An isoleucine sits in the middle of a hydrophobic strand on the target, a glyoxalase from Actinomycetota, and an 82-residue minibinder is modelled against it. All structures and outcomes here come from computational prediction, so real binding may differ.

Target sequence: MENNITETPSMVWPTLIYNDAPAAIKFLKAVGFTAAIVVPNDEDASVIEHCQLRWPEGGGVMLGTAGRDGNEFSQRPTGGGAVYVVTAGPDQAFERAVAAGASVFRQMEGQDYGGRGGTVADAEGNLWSFGDYRGE

Starting binder: RLRPFSNPENQRRARELLENPGELRGEVVMLIDGKYYAFRVDEDGNVYDIEDPEIREKARRRFERVRRFLERFYGYRFRFRR

Computed backbone of the complex, before any changes:
């Protein structure tokens, strides 16, 4: 089996709660995330108990359905998240997100440092930024 | 409990399920070694529906870690039963 040493495990995982988690998974896949695991509720297919999505260039997010009994984390308000995705293709990711139904929160634009960035809001109000600024 | 799918059948089914995540019927979908697999897990952690024993064991171990993580950190109780 070939070694996967080029794929570094993410050290920080934003965790999000969605009222319509299946729709969120479809949206994030359309943006460019790869599903690593999807665990549905055994009795209600619309309820996602846990999902991990990875970005092809590194990093990932976790999500699940809001309002699940016996899960205090799922009782938090939806729509308050903001995630910045570092990518070599910010224009393409932004365009895929808008094509998948996201609204523009901050238009994709060039920056003085020579890079680009923009932000969309997903259907539940979480903000997704795409840019090539890699942090310091 | 039915016999496991062959790997190609399972991978095709897993990809189909990911196109419509709201239609998953108690099957976990997981990316293992670059390919998608769909499988059911019982309350004891046994994995079904994967014919290849090496892939089945990877699925079992990874799901066990996810299950323990969720139960310990988020107070989670899985209701995923077959």

That isoleucine is the target's Ile37. The binder's first strand pairs with the target strand from Ala36 to Val38. A binder loop meets the target helix carrying Pro22, and the binder's second helix covers the target's His50, Met62 and Phe73. Each mutant is made from, and compared with, the best design so far.

## Mutant 1

Q: What does Met30Leu+Val66Leu+Tyr74Ser+Phe80Arg do to the starting design?

A: Predicted affinity falls sharply, and the binder can no longer be placed reliably. Its Met30 had rested on the target's Ile37 and its Tyr74 on the target's Phe73, while Val66 and Phe80 made only glancing contact. Serine cannot supply a ring's surface, but no edit is isolated here.

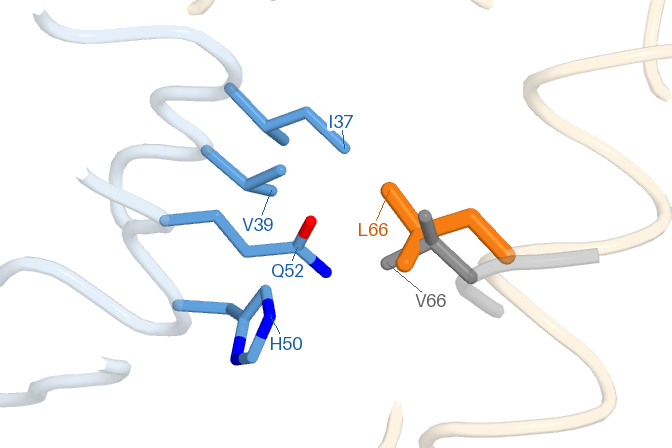
Val66Leu beside the target's Ile37, Val39, His50 and Gln52, with the old side chain gray, the new one orange and target residues blue. Each close-up shows one of several predicted models, with close polar atoms joined by dashes; the discussion ignores those that don't recur across predictions.

## Mutant 2

Q: How does Val29Asp, in the first strand, fare?

A: It is predicted to be very harmful, leaving no dependable pose. The binder's Val29 hydrogen-bonds to the target's Val38, backbone to backbone. Aspartate has the same backbone atoms, but branched valine favors strand geometry far more, so the edit probably unsettles the pairing.

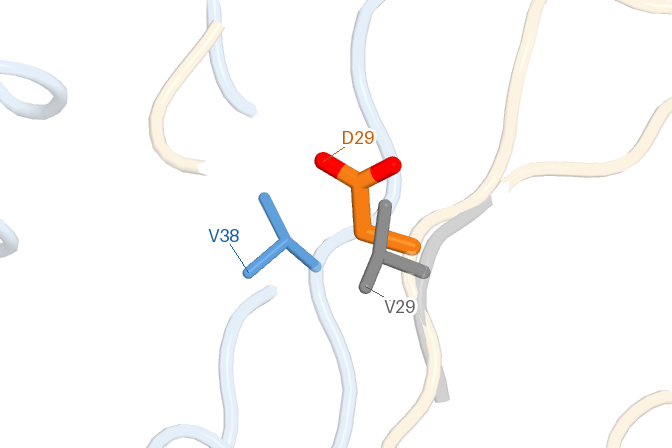
Val29Asp next to the target's Val38.

## Mutant 3

Q: What follows from Val28Glu+Asp33Glu+Phe80Leu+Arg81His?

A: This mutant is expected to be a much weaker binder, and its placement is uncertain. Of the edited residues, only Val28 had firm contacts, against the target's Ile37 and Val39. A charge on that greasy patch could be costly, though the other edits may contribute.

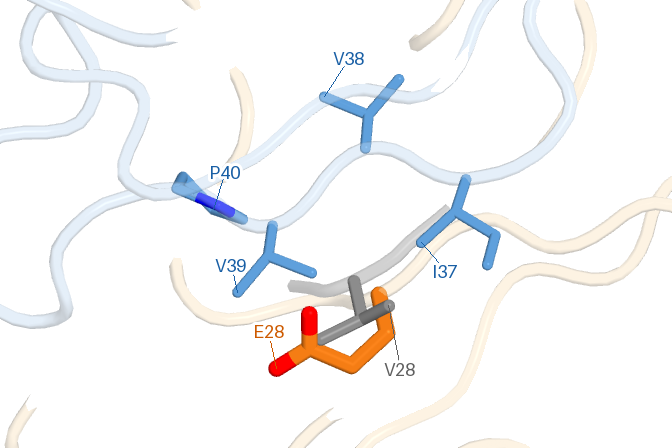
Val28Glu beside the target's Ile37, Val38, Val39 and Pro40.

## Mutant 4

Q: How do the loop edits Pro21Asn+Phe80Ile turn out?

A: Predicted affinity is far lower, with no settled complex. The binder's Pro21 had nestled against the target's Pro22, Ile25 and Lys26, whereas Phe80 only grazed the target's Asp42. Polar asparagine may suit that largely nonpolar surface poorly, but it is not tested alone.

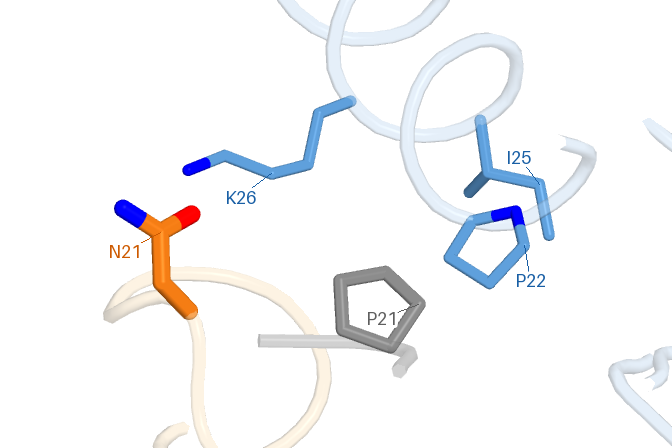
Pro21Asn, overlaid on the earlier design's pose, near the target's Pro22, Ile25 and Lys26.

## Mutant 5

Q: What about Glu19Leu, in the first helix?

A: The mutant is predicted to bind much more weakly, and the model cannot position it reliably. The binder's Glu19 only brushes the target's Lys26 and Lys29, so direct contacts explain little. Its negative charge may complement those lysines, which leucine cannot do.

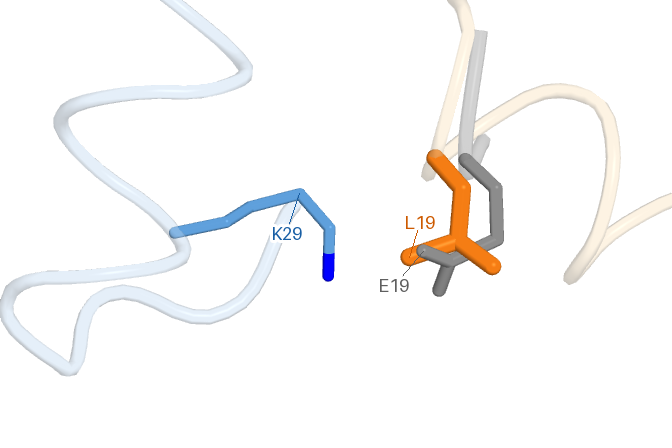
Glu19Leu near the target's Lys29.

## Mutant 6

Q: Where does Leu18Ala+Pro21Leu lead?

A: Predicted affinity drops steeply, and no trustworthy pose remains. The binder's Leu18 had hydrogen-bonded through its backbone to the target's Lys29, and Pro21 lay against the same target helix. Alanine could keep that bond but removes bulk; the two edits' effects cannot be separated.

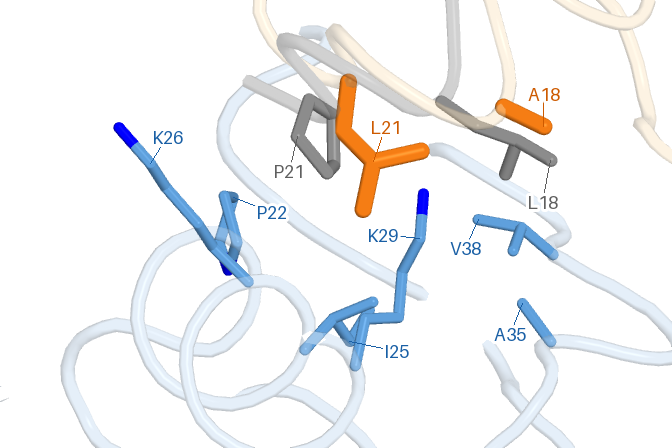
Leu18Ala+Pro21Leu near the target's Pro22, Ile25, Lys26, Lys29, Ala35 and Val38.

## Mutant 7

Q: What happens with the loop edit Gly22Tyr?

A: Predicted affinity rises, and this becomes the best design so far. The binder's glycine only skimmed the target. Tyrosine lies against the target's Asp20 and Pro22 and hydrogen-bonds to Asp20, plausibly because it offers both a flat ring and a hydroxyl. Elsewhere, the binder's Leu31 and Gly34 reach the target's Asn3, while Leu18 loses its bond to the target's Lys29 and Leu24 leaves the target's Val38.

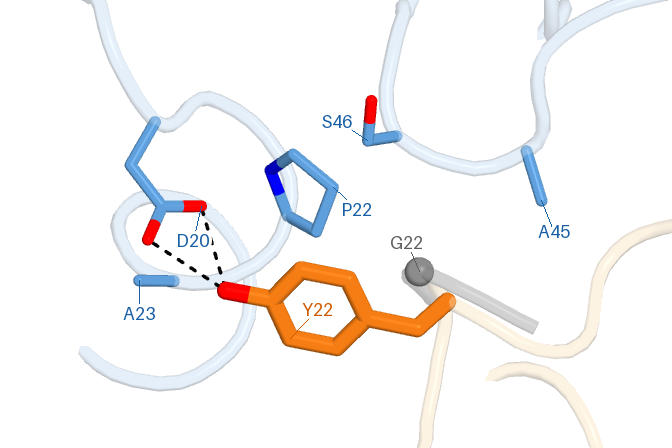
Gly22Tyr among the target's Asp20, Pro22, Ala23, Ala45 and Ser46.

## Mutant 8

Q: With Tyr22 carried forward, what does Leu18Phe+Glu19Leu+Val29Ala+Phe63Trp do?

A: The set is predicted to be very harmful, and the docking becomes unreliable. It repeats Glu19Leu, replaces the strand-pairing Val29 and enlarges Phe63, which sat on the target's Val39. It also alters the lightly engaged Leu18. Any of these could contribute.

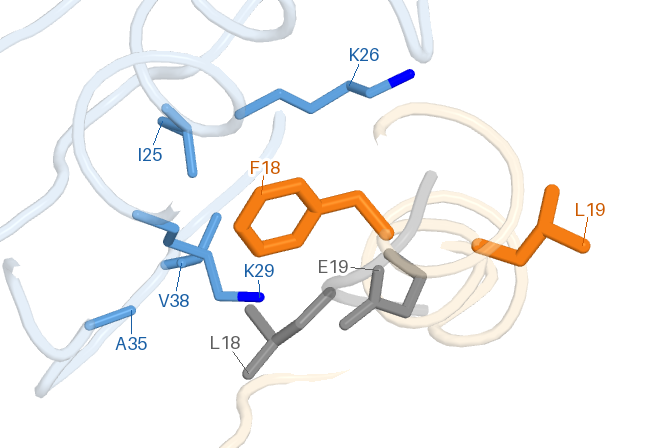
Leu18Phe+Glu19Leu, overlaid on the earlier design's pose, near the target's Ile25, Lys26, Lys29, Ala35 and Val38.

## Mutant 9

Q: How does Leu18Met+Glu19Ile+Val29Leu+Leu31Tyr compare?

A: A much weaker binder is expected, with no clear placement. The binder's Val29 and Leu31 had paired with the target's Val38 and Ala36, and both change together. Position 19 also loses its charge again. Keeping the strand hydrophobic is not enough in this combination.

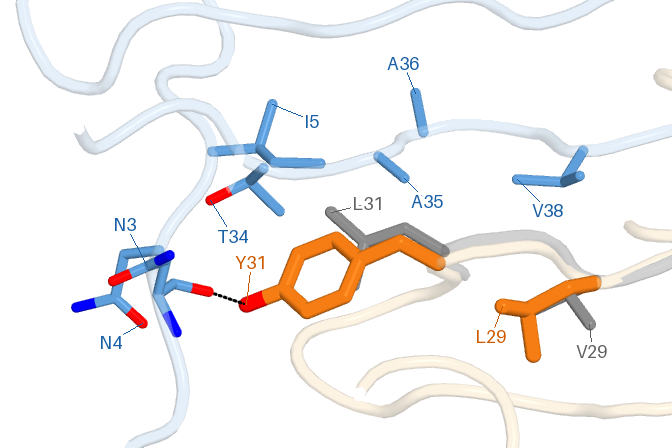
Val29Leu+Leu31Tyr near the target's Asn3, Ile5, Ala36 and Val38.

## Mutant 10

Q: What is the effect of Tyr22Leu?

A: Predicted affinity is much lower. Leucine still meets the target's Pro22 and also touches its Ser46, but the hydrogen bond and packing with the target's Asp20 disappear. So does the bond from the binder's Gly34 to the target's Asn3. This single edit suggests that nonpolar bulk cannot replace tyrosine's ring and hydroxyl.

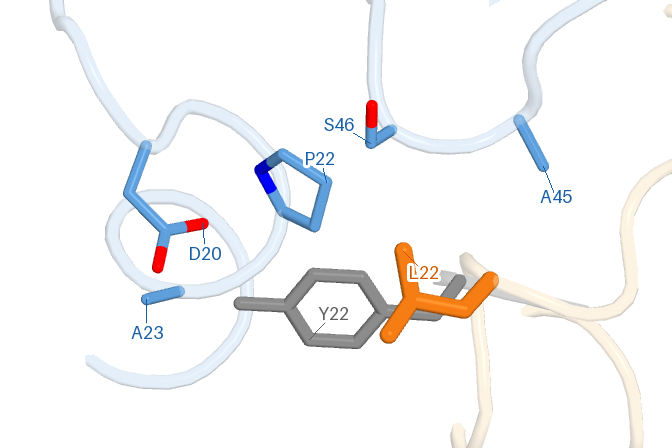
Tyr22Leu among the target's Asp20, Pro22, Ala23, Ala45 and Ser46.

## Mutant 11

Q: What comes of Glu27Phe+Val66Asn?

A: The mutant is predicted to bind more tightly and takes over as the best design so far. Local contacts do not explain why. Phe27, like the glutamate, merely skirts the target's Val38 and Pro40. Val66 had pressed on the target's Ile37, whereas Asn66 sits loosely near it and the polar His50 and Gln52.

Elsewhere, the binder's Leu18 and Leu24 regain the target's Lys29 and Val38, Tyr22 adds the target's Ala23, and the contacts with the target's Asn3 go.

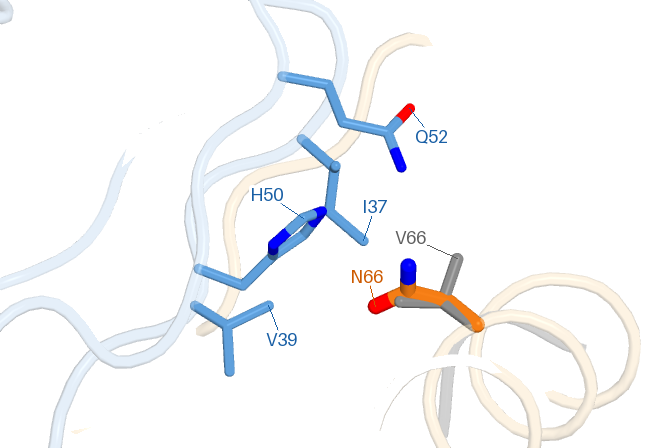
Val66Asn beside the target's Ile37, Val39, His50 and Gln52.

## Mutant 12

Q: With Phe27 and Asn66 also kept, how does Pro21Gln+Phe63Gly fare?

A: Predicted affinity falls a long way, and the pose is no longer credible. Position 21 turns polar beside the target's Pro22 and Ile25, and the ring covering the target's Val39 vanishes. Glycine also tends to destabilize helices, so either edit could be responsible.

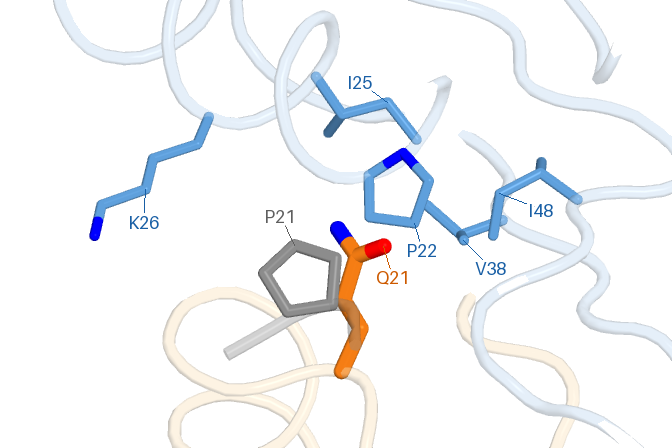
Pro21Gln near the target's Pro22, Ile25, Lys26, Val38 and Ile48.

## Mutant 13

Q: What does Tyr22Met+Tyr36Gln+Tyr74Gln+Arg79Lys bring?

A: Much weaker binding is predicted. Met22, like leucine earlier, reaches the target's Pro22 and Ser46 but misses Asp20. Gln36 keeps a hydrogen bond to the backbone of the target's Ala35 without tyrosine's packing. Gln74 only grazes the target's Phe73, and Lys79 its Asp42. The binder's Val28 also slips off the target's Ile37. Losing the aromatic rings probably matters, though their shares are unknown.

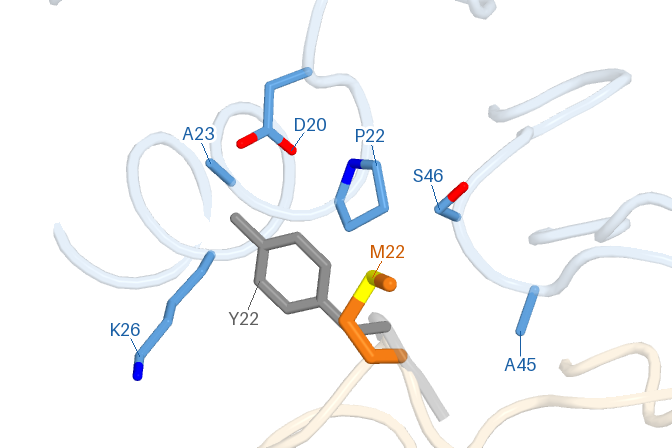
Tyr22Met near the target's Asp20, Pro22, Ala23 and Ser46.

## Mutant 14

Q: What about Leu24Ile+Met30Ile+Asn66Glu+Leu70Ser?

A: Predicted affinity is far lower, and the binder finds no convincing position. Its Leu24 had covered the target's Val38 and Pro40, Met30 the target's Ile37, and Leu70 the target's His50. Reshaping or shrinking these while adding a charge near Ile37 may disrupt the fit.

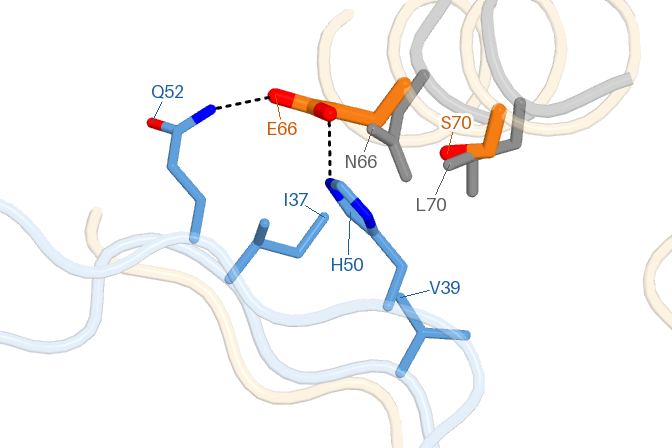
Asn66Glu+Leu70Ser beside the target's Ile37, Val39, His50 and Gln52.

## Mutant 15

Q: How does Leu31Phe+Arg79Lys turn out?

A: The pair is predicted to be harmful, though less so than the previous set. The binder's Phe31 keeps leucine's backbone bond and packing with the target's Ala36 and adds the target's Glu2, Ile5 and Thr34. Lys79 brushes the target's Asp42, where arginine had no lasting contact. The contacts do not account for the decline: touching more target need not help.

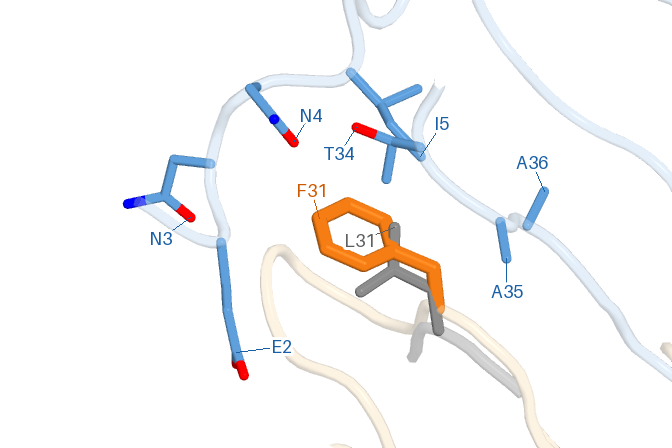
Leu31Phe near the target's Glu2, Ile5, Thr34 and Ala36.

## Mutant 16

Q: What results from Leu24Glu+Leu31Gln+Tyr74Leu+Arg79His?

A: This is expected to be a far weaker binder, with no reliable arrangement on the target. The leucines that lay on the target's Val38, Pro40 and Ala36 become charged or polar, and the ring against the target's Phe73 goes. Lost hydrophobic contact is a plausible cause, shared among several edits.

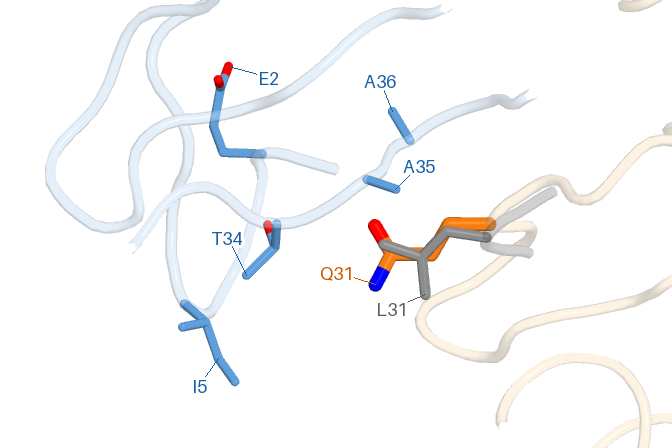
Leu31Gln near the target's Glu2, Ile5, Thr34, Ala35 and Ala36.

## Mutant 17

Q: What does Pro21Leu+Arg68Glu+Phe73Met+Tyr76Lys do?

A: Predicted affinity is higher, and all these edits are kept. Leu21 holds the target's Pro22 and Ile25 but gives up Lys26. Tyr76 had drifted from its starting contacts, and Lys76 now lies against the target's Glu49, where opposite charges may help. The binder's Glu68 and Met73 make no persistent contact, and its Leu18 and Leu24 again release the target's Lys29 and Val38.

No single edit can take the credit. Pro21Leu also appeared in mutant 6, so its effect may depend on the surrounding sequence.

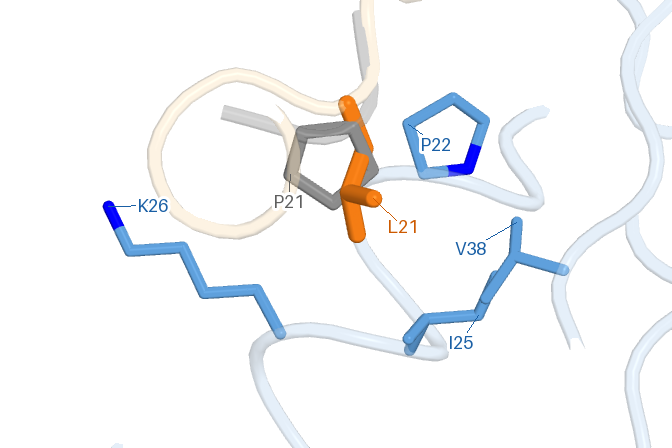
Pro21Leu near the target's Pro22, Ile25, Lys26 and Val38.

## The overall best design

Mutant 17 is the overall best, with far higher predicted affinity than the start and a confidently modelled interface. It carries Pro21Leu+Gly22Tyr+Glu27Phe+Val66Asn+Arg68Glu+Phe73Met+Tyr76Lys.

Final binder: RLRPFSNPENQRRARELLENLYELRGFVVMLIDGKYYAFRVDEDGNVYDIEDPEIREKARRRFERNREFLERMYGKRFRFRR

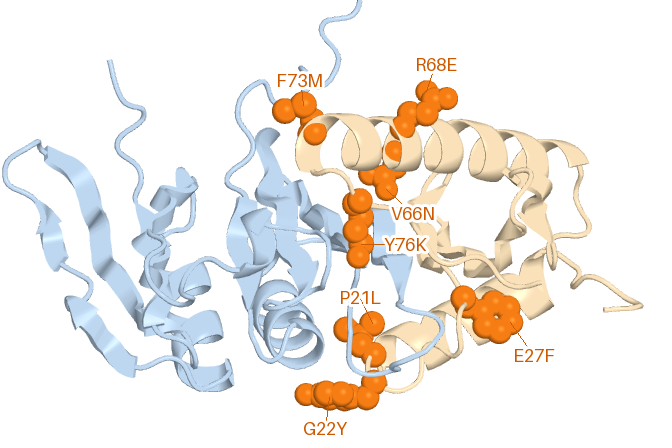
The final complex, with the target pale blue, the binder pale orange and side chains that differ from the start as orange spheres.

## What this target wants

The predictions favor a binder strand paired with the target's Ala36 and Val38 through Val29 and Leu31. Around it, the binder's Val28, Met30 and Phe63 cover the target's Ile37 and Val39, while Leu24, Tyr36, Phe69, Leu70 and Tyr74 rest on the target's Pro40, Ala35, Met62, His50 and Phe73, respectively.

In the binder's loop, they favor a nonpolar residue at 21 and tyrosine at 22, hydrogen-bonded to the target's Asp20. Polar partners complete the final model, though none is tested alone: the binder's Asn66 hydrogen-bonds to the target's His50, Lys76 meets the target's Glu49, and Arg79 forms a salt bridge with the target's Glu43.

The clearest edits to avoid, each predicted to be very harmful alone, are Val29Asp, Glu19Leu and Tyr22Leu. The combined mutants also argue, less directly, against shrinking the hydrophobic contact residues or making them polar.